Designing a minibinder against a deazaflavin-dependent oxidoreductase

The target was a nitroreductase family deazaflavin-dependent oxidoreductase from the Terrabacteria group.

Target sequence: MTLPPAGTRGYVIPPIARPFYKAAMRASNSIARRLGDRMKAQGRQLILLTTVGAKSGQDRQTGLARFDDPEHPGSWLVVGSNAGSARHPAWAYNLVAHPDRVRVRVGGNELAVHASLLNPAERERAWDMVVSLAPGYARYEQKTDRQIPIFRLTPR

Starting binder sequence: SDEDLQEFIDMLKVLAKAAQNDPKFKKFAPAVKKLVKSVEDDEDKDEESGKKMLKDFLAALKKKGDPKELFDFFVFLLQVEMKNPPFFN

Computed backbone of the complex, before any changes:
Amino acid sequence: MTLPPAGTRGYVIPPIARPFYKAAMRASNSIARRLGDRMKAQGRQLILLTTVGAKSGQDRQTGLARFDDPEHPGSWLVVGSNAGSARHPAWAYNLVAHPDRVRVRVGGNELAVHASLLNPAERERAWDMVVSLAPGYARYEQKTDRQIPIFRLTPR
Amino acid sequence: SDEDLQEFIDMLKVLAKAAQNDPKFKKFAPAVKKLVKSVEDDEDKDEESGKKMLKDFLAALKKKGDPKELFDFFVFLLQVEMKNPPFFN
Repeated sequence: MTLPPAGTRGYVIPPIARPFYKAAMRASNSIARRLGDRMKAQGRQLILLTTVGAKSGQDRQTGLARFDDPEHPGSWLVVGSNAGSARHPAWAYNLVAHPDRVRVRVGGNELAVHASLLNPAERERAWDMVVSLAPGYARYEQKTDRQIPIFRLTPR
Repeated sequence: SDEDLQEFIDMLKVLAKAAQNDPKFKKFAPAVKKLVKSVEDDEDKDEESGKKMLKDFLAALKKKGDPKELFDFFVFLLQVEMKNPPFFN
């Protein structure tokens, strides 16, 4: 599987905001670790995703929102929006490089998953669902010319 | 860009309003409102200014709540952000 190309335009974190984004990411990881499924908003749950760095080969952890996949019960969707940046998030590259070396921590439980990139038709339907549940995602589409990837995480 | 900075400011305003409107977290709303004003009024708008503002923001929160209340407040802020996701994911 191959990610679409990175964009030529997108959101750029203002310098004054960078410390806040770093602090928010650290808090998100801590919250995901402690709360997992107990933290929900609009059918979304915060998870702790563990991937293998595409270049480093080291485990990387990221707290992100997951969506239930109505077309594949028991699987979840994660969206590589990266705040509307022109660049894909690092974890998306890690999933492409090591799709079978992925773990998800949910509510204190950790499980192995397989990562697959949604094909164009699946991606369009999933994007419509994501925007309906969380309208703020539509703004990312306006900020970047990058096609924001969506991955399915399937328990192994 | 000036548009990207305004998006950051607007999200801070959403967080301030959410805090003001929640009886449990209303006591933290003044700190968020002061942060909004500090970012709007800052002349340099650089990373160093952001570090100082973050430090002052956290100090103001610590005066109003204990570590558990602060954790709960950060969970609340994240939930508000997840409804309007401009910062991560």

Binding was never measured, and every structure and outcome here is a computed prediction.

The first round made two swaps in the binder, E7→D and P85→A. E7, in helix 1, had formed salt bridges with the target's R139 and K143, while P85, in the tail, lay against target G136 and Y137. The result was superior by the score, and both swaps were kept. The shorter D7 preserved the bridges, A85 added packing against target Y140, and binder N84 gained a backbone hydrogen bond to target G136. Removing a rigid proline may have let the tail settle, though neither swap was tested alone.

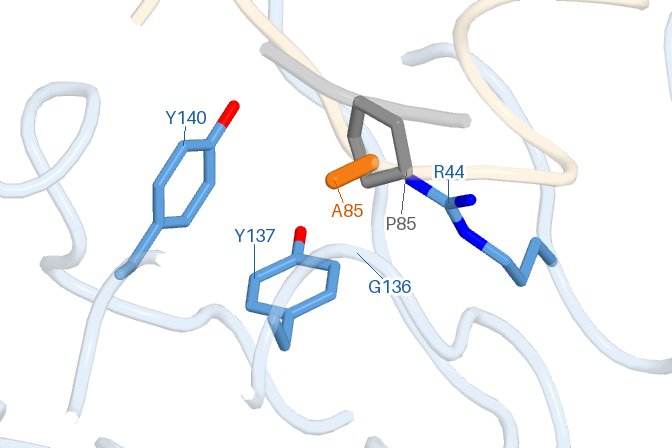
Binder swap P85→A, with the old side chain in gray, the new one in orange, and target R44, G136, Y137 and Y140 in blue. Here and below, any dashes link polar atoms that lie close in one sampled model; the text goes by what most predictions agree on, which may be fewer bonds.

Round two tried L78→F and F87→W. L78, in helix 4, had touched target S28, I31 and M39, and the tail's F87 target Y21 and Y140. The design scored level with the best design so far and was set aside. F78 reached target A24 and A27 but left M39, and W87 kept only Y21, so the extra bulk seemed merely to trade contacts.

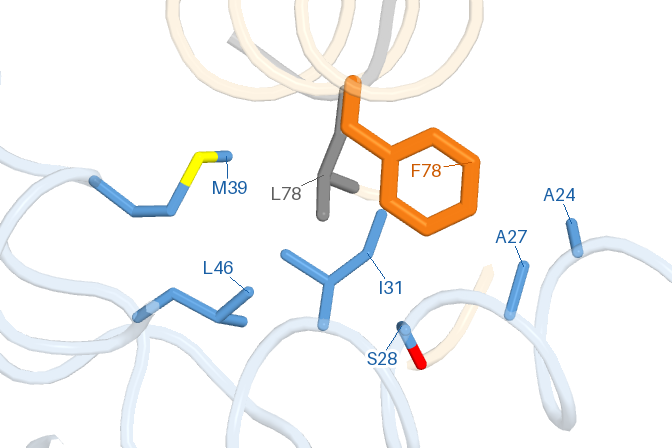
L78→F among target A24, A27, S28, I31 and M39.

Next came N84→L and F87→Y, changing the residue bonded to target G136 and the ring against target Y21 and Y140. The score was about the same. Y87 only grazed Y21, while L84 kept the bond, presumably because it ran between backbones.

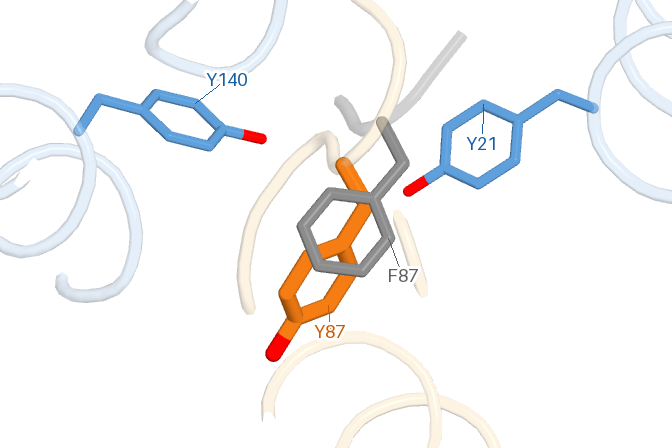
F87→Y beside target Y21 and Y140.

Round four paired L5→I, in helix 1 against target P14, with F88→H, in the tail against target A24. Again the design was comparable by the score. I5 still met P14, and H88 touched target M25 and hydrogen-bonded to S28, but contacts lost elsewhere in the tail may have offset that.

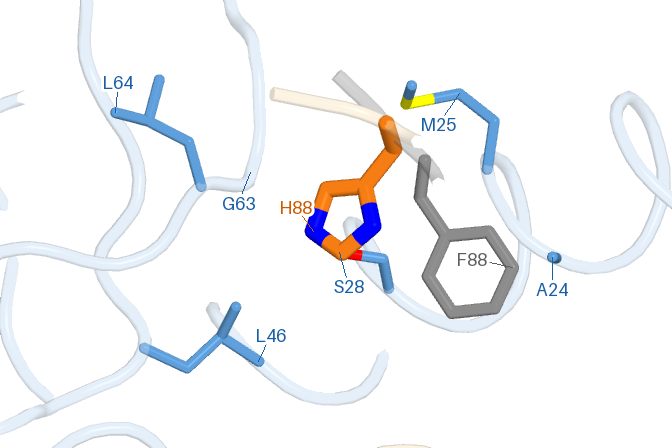
F88→H near target A24, M25 and S28.

Round five made D4→M and S49→A. D4, in helix 1, had rested on target Y11, hydrogen-bonded to the backbone of V12 and formed a salt bridge with K143; S49, in helix 3, just brushed target I16. This design was inferior by the score. A49 sat much as before, but M4 kept only the Y11 contact, making the lost polar interactions the likely cause.

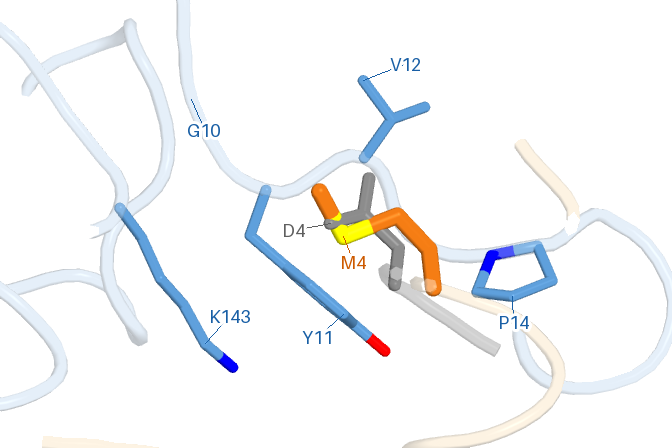
D4→M with target Y11, V12 and K143.

Round six replaced two methionines with M53→I and M82→L. M53, in helix 3, had lain against target I16 and F20, while M82, in helix 4, touched target L46 and bonded through its backbone to R44. The score hardly moved. I53 kept only F20, and L82 exchanged its contacts for one with target A65, suggesting that both sites tolerated another hydrophobic side chain.

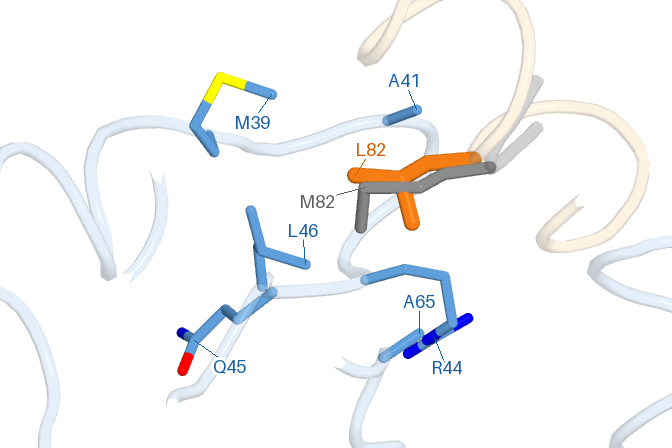
M82→L near target R44, L46 and A65.

Round seven combined D4→I, at the aspartate facing target Y11, V12 and K143, with K51→L, in helix 3 against target P19. It was inferior by the score. L51 stayed on P19, and I4 touched target Y11 and P14, but hydrophobic contact apparently could not replace the hydrogen bond and salt bridge.

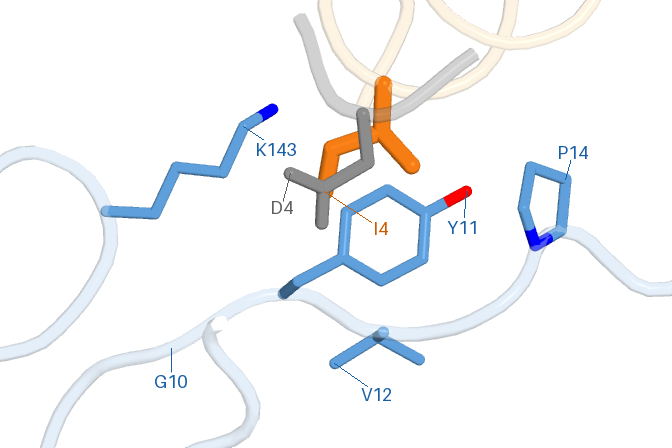
D4→I beside target Y11, V12, P14 and K143.

Round eight changed the same aspartate with D4→E and added E47→Q. E47, in helix 3, had touched target P19 and formed a salt bridge with R18. By the score, this was inferior to the best design so far. E4 kept the bond to target V12 but lost the bridge to K143, and Q47 touched R18 without pairing charges. Glutamate may have been too long for position 4, although either swap could have contributed.

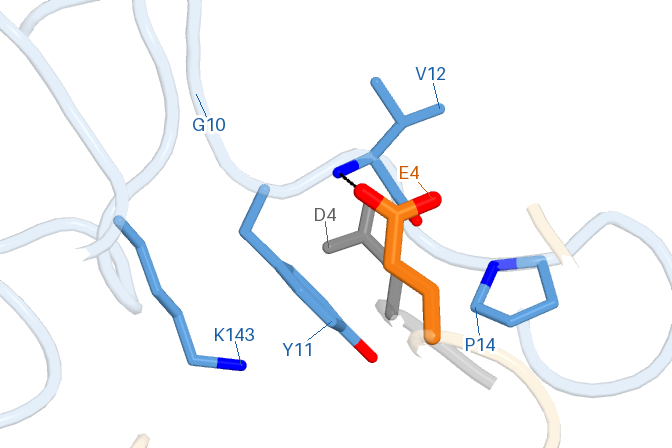
D4→E with target Y11, V12, P14 and K143.

Round nine tried D46→E, in a loop skimming target P15 and I16, and E47→L, at the partner of target R18. The outcome was roughly a tie. E46 stayed peripheral, and L47 kept only target P19. The R18 bridge seemed dispensable here, perhaps because binder K45 and S49 gained contacts with target I16.

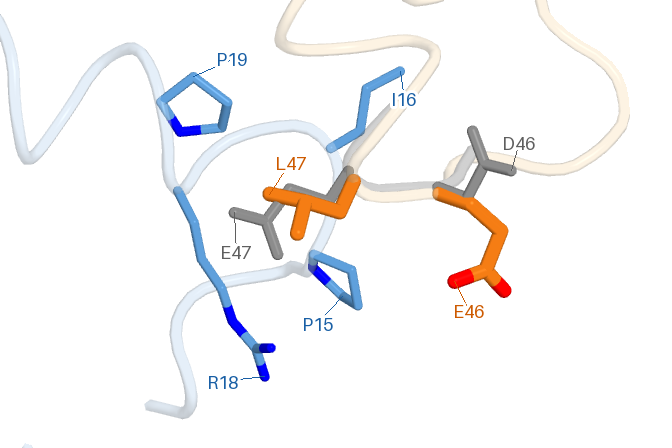
E47→L and D46→E near target P15, I16, R18 and P19.

In round ten the swaps were F8→R and A85→H. F8, in helix 1, had nestled among target A17, F20 and Y21, and A85 against target G136, Y137 and Y140. The design came out inferior by the score. R8 met only target P14, H85 made just glancing contacts, and binder F87 lost its packing. A charged side chain probably suited the hydrophobic patch around position 8 poorly.

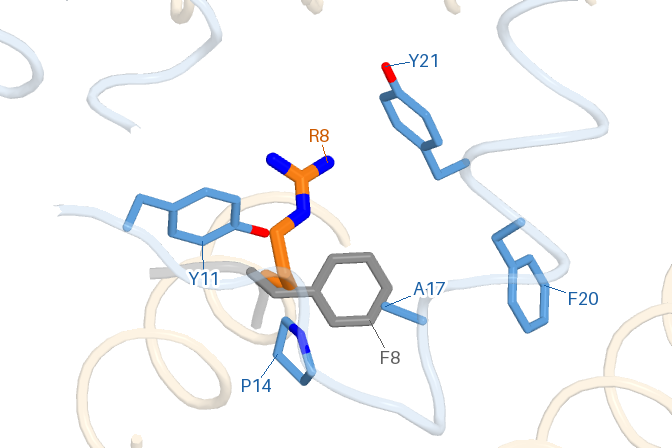
F8→R with target P14, A17, F20 and Y21.

Round eleven tested F8→W in that same patch, with K51→I against target P19. The score was essentially unchanged. W8 retained target A17, F20 and Y21 and added I16, while I51 stayed on P19. The patch apparently accepted a larger aromatic ring without rewarding it.

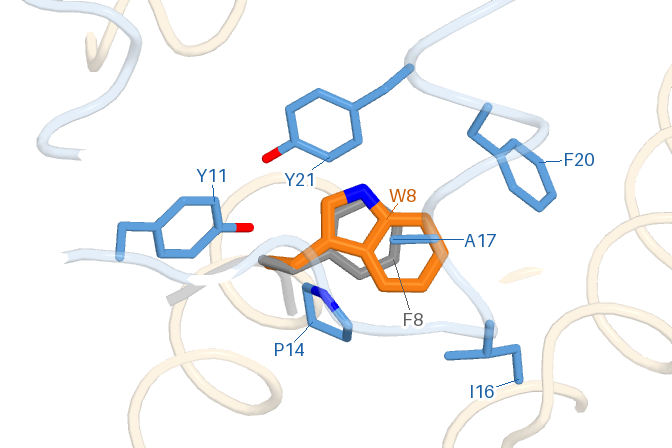
F8→W among target I16, A17, F20 and Y21.

Round twelve brought D46→N, at the fringe of target P15 and I16, and N84→Y, at the backbone bond to target G136. It was on a par with the best design so far. Both new residues behaved like the old ones, suggesting that neither side chain mattered much.

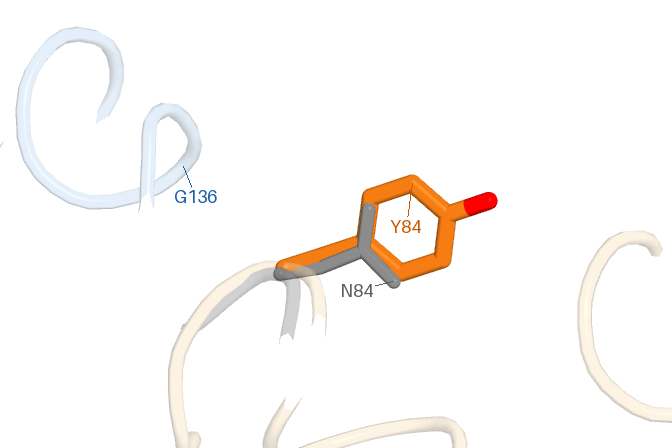
N84→Y beside target G136.

Round thirteen made D7→P and E47→I. D7 had paired with target R139 and K143, and E47 with target R18. The result was inferior by the score. All three bridges disappeared, with P7 grazing target Y11 and I47 resting on P15 and P19. Binder D4 also lost its hold on target Y11 and V12. Since leucine had been tolerated at 47, proline disturbing helix 1 was the likelier cause.

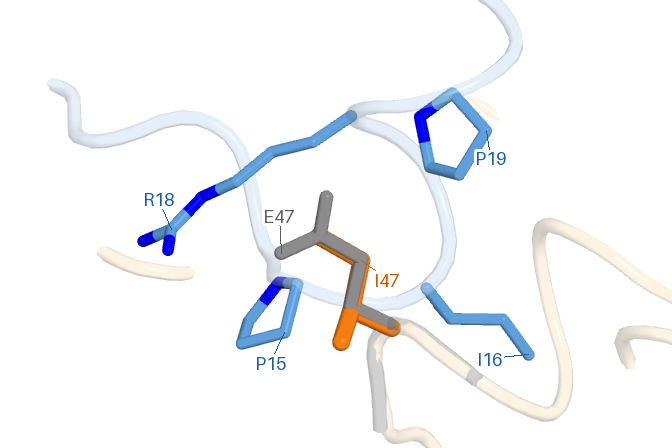
E47→I near target P15, R18 and P19.

Round fourteen recombined M53→I, against target I16 and F20, with A85→H, against target G136, Y137 and Y140. This pair scored about even. I53 kept F20, and H85 only brushed target R139 and Y140. Tolerance of histidine here pointed to F8→R as the main problem in round ten.

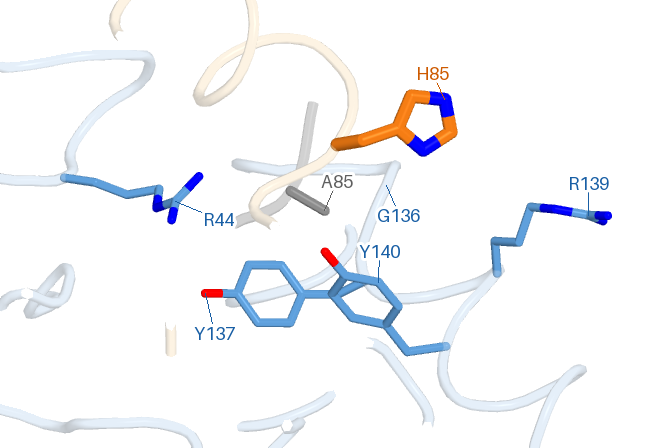
A85→H with target G136, Y137, R139 and Y140.

Round fifteen tried K45→D and M82→Q. K45, in a loop, had made faint contact with target P15 and I16, while M82 met target R44 and L46. The design proved inferior by the score. D45 gained packing and a hydrogen bond to the I16 backbone, but Q82 lost L46, and the tail lost packing against target Y137 and Y140. As leucine had been tolerated at 82, a polar residue there may have unsettled this end of the binder.

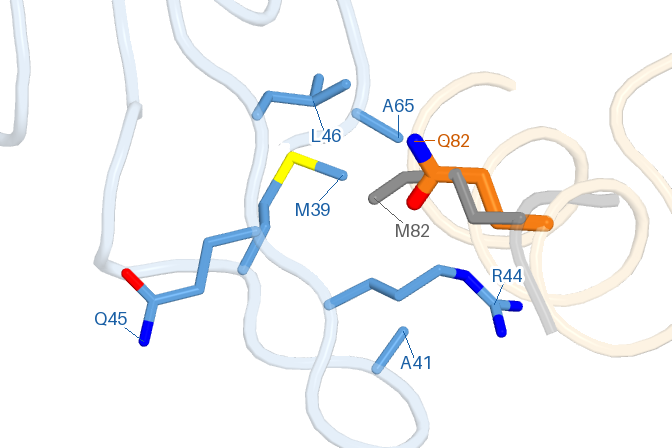
M82→Q near target M39, R44 and L46.

Round sixteen paired D7→T, at the bridges to target R139 and K143, with N89→P, at the binder's last residue, which had hydrogen-bonded to target T62 and G63. The score stayed about level. T7 lay against target Y11 and P89 against T62 and L64. Binder E3 switched its salt bridge from R139 to K143, perhaps partly covering for the missing aspartate.

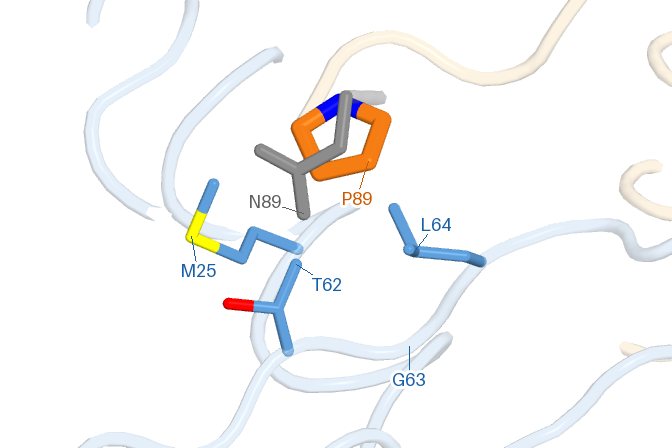
N89→P beside target T62, G63 and L64.

Round seventeen made V75→A and Q79→K, both in helix 4. V75 had touched target I31, L35 and M39, and Q79 had also leaned on M39. The design was superior by the score, and both swaps were carried forward. A75 kept I31 and M39, while K79 scarcely reached the target. Binder F71 gained contact with target S30, and binder M82 with target M39. Less bulk may have let the helix seat better, but the two swaps were not separated.

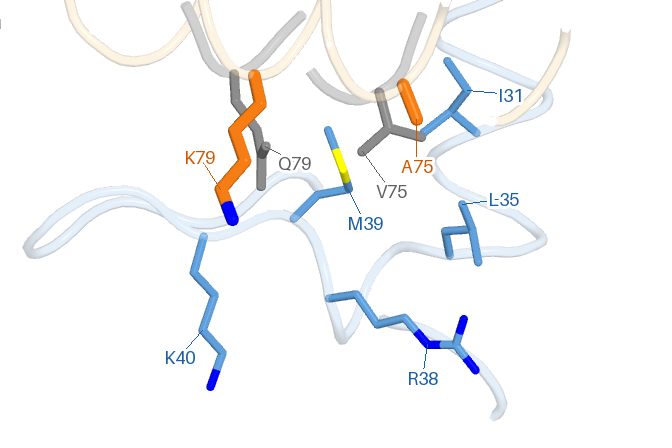
V75→A and Q79→K with target I31, L35, R38, M39 and K40.

Round eighteen tried V39→G, in helix 2 against target I16, and D46→T, in the loop skirting target P15 and I16. It roughly matched the best design so far by the score. G39 lost its contact and T46 remained marginal, though binder S49 moved onto I16, possibly compensating.

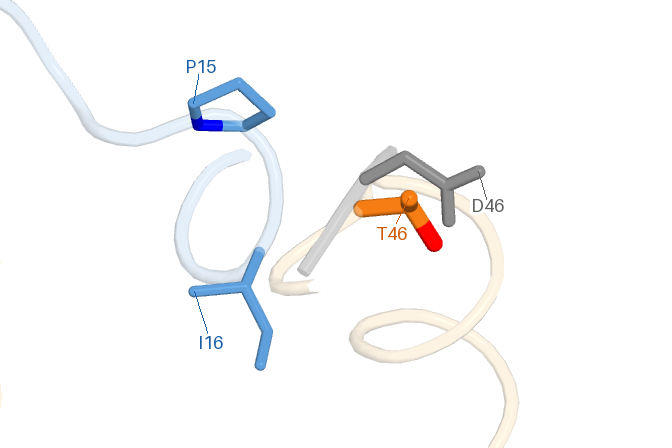
D46→T near target P15 and I16.

The overall best was the design from round seventeen, superior to the start by the score and with a confidently predicted interface. It carried only E7→D, V75→A, Q79→K and P85→A.

Final binder sequence: SDEDLQDFIDMLKVLAKAAQNDPKFKKFAPAVKKLVKSVEDDEDKDEESGKKMLKDFLAALKKKGDPKELFDFFAFLLKVEMKNAPFFN

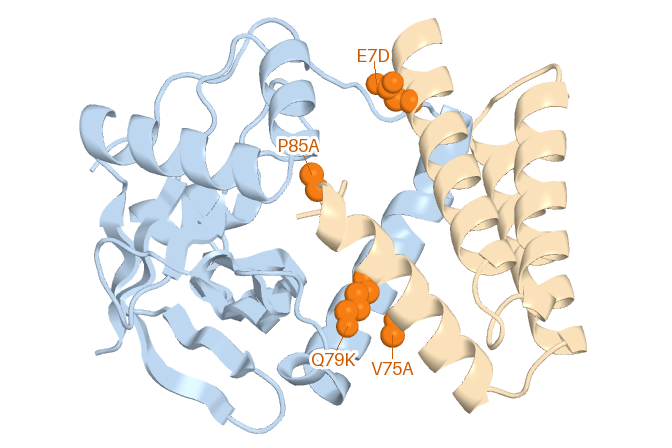
The final complex, with the target in pale blue, the binder in pale orange, and side chains changed from the start as orange spheres.

Against this target, the predictions favored an acidic helix 1 facing target R139 and K143, especially aspartate at binder position 4, where every design with a replacement, even glutamate, was inferior. They favored an aromatic ring at position 8 against target A17, F20 and Y21, with binder L35, M53 and L54 also surrounding F20. In helix 4, hydrophobic F71, L78 and M82 covered the surface around target I31, M39 and L46, and the preferred design paired a small alanine at 75 with lysine at 79. Alanine at 85, introduced together with aspartate at 7, lay against target Y137 and Y140.

Binder positions 46 and 84 accepted varied side chains. The predictions argued against replacing D4 and, less directly, against proline at 7, a charge at 8 or a polar side chain at 82.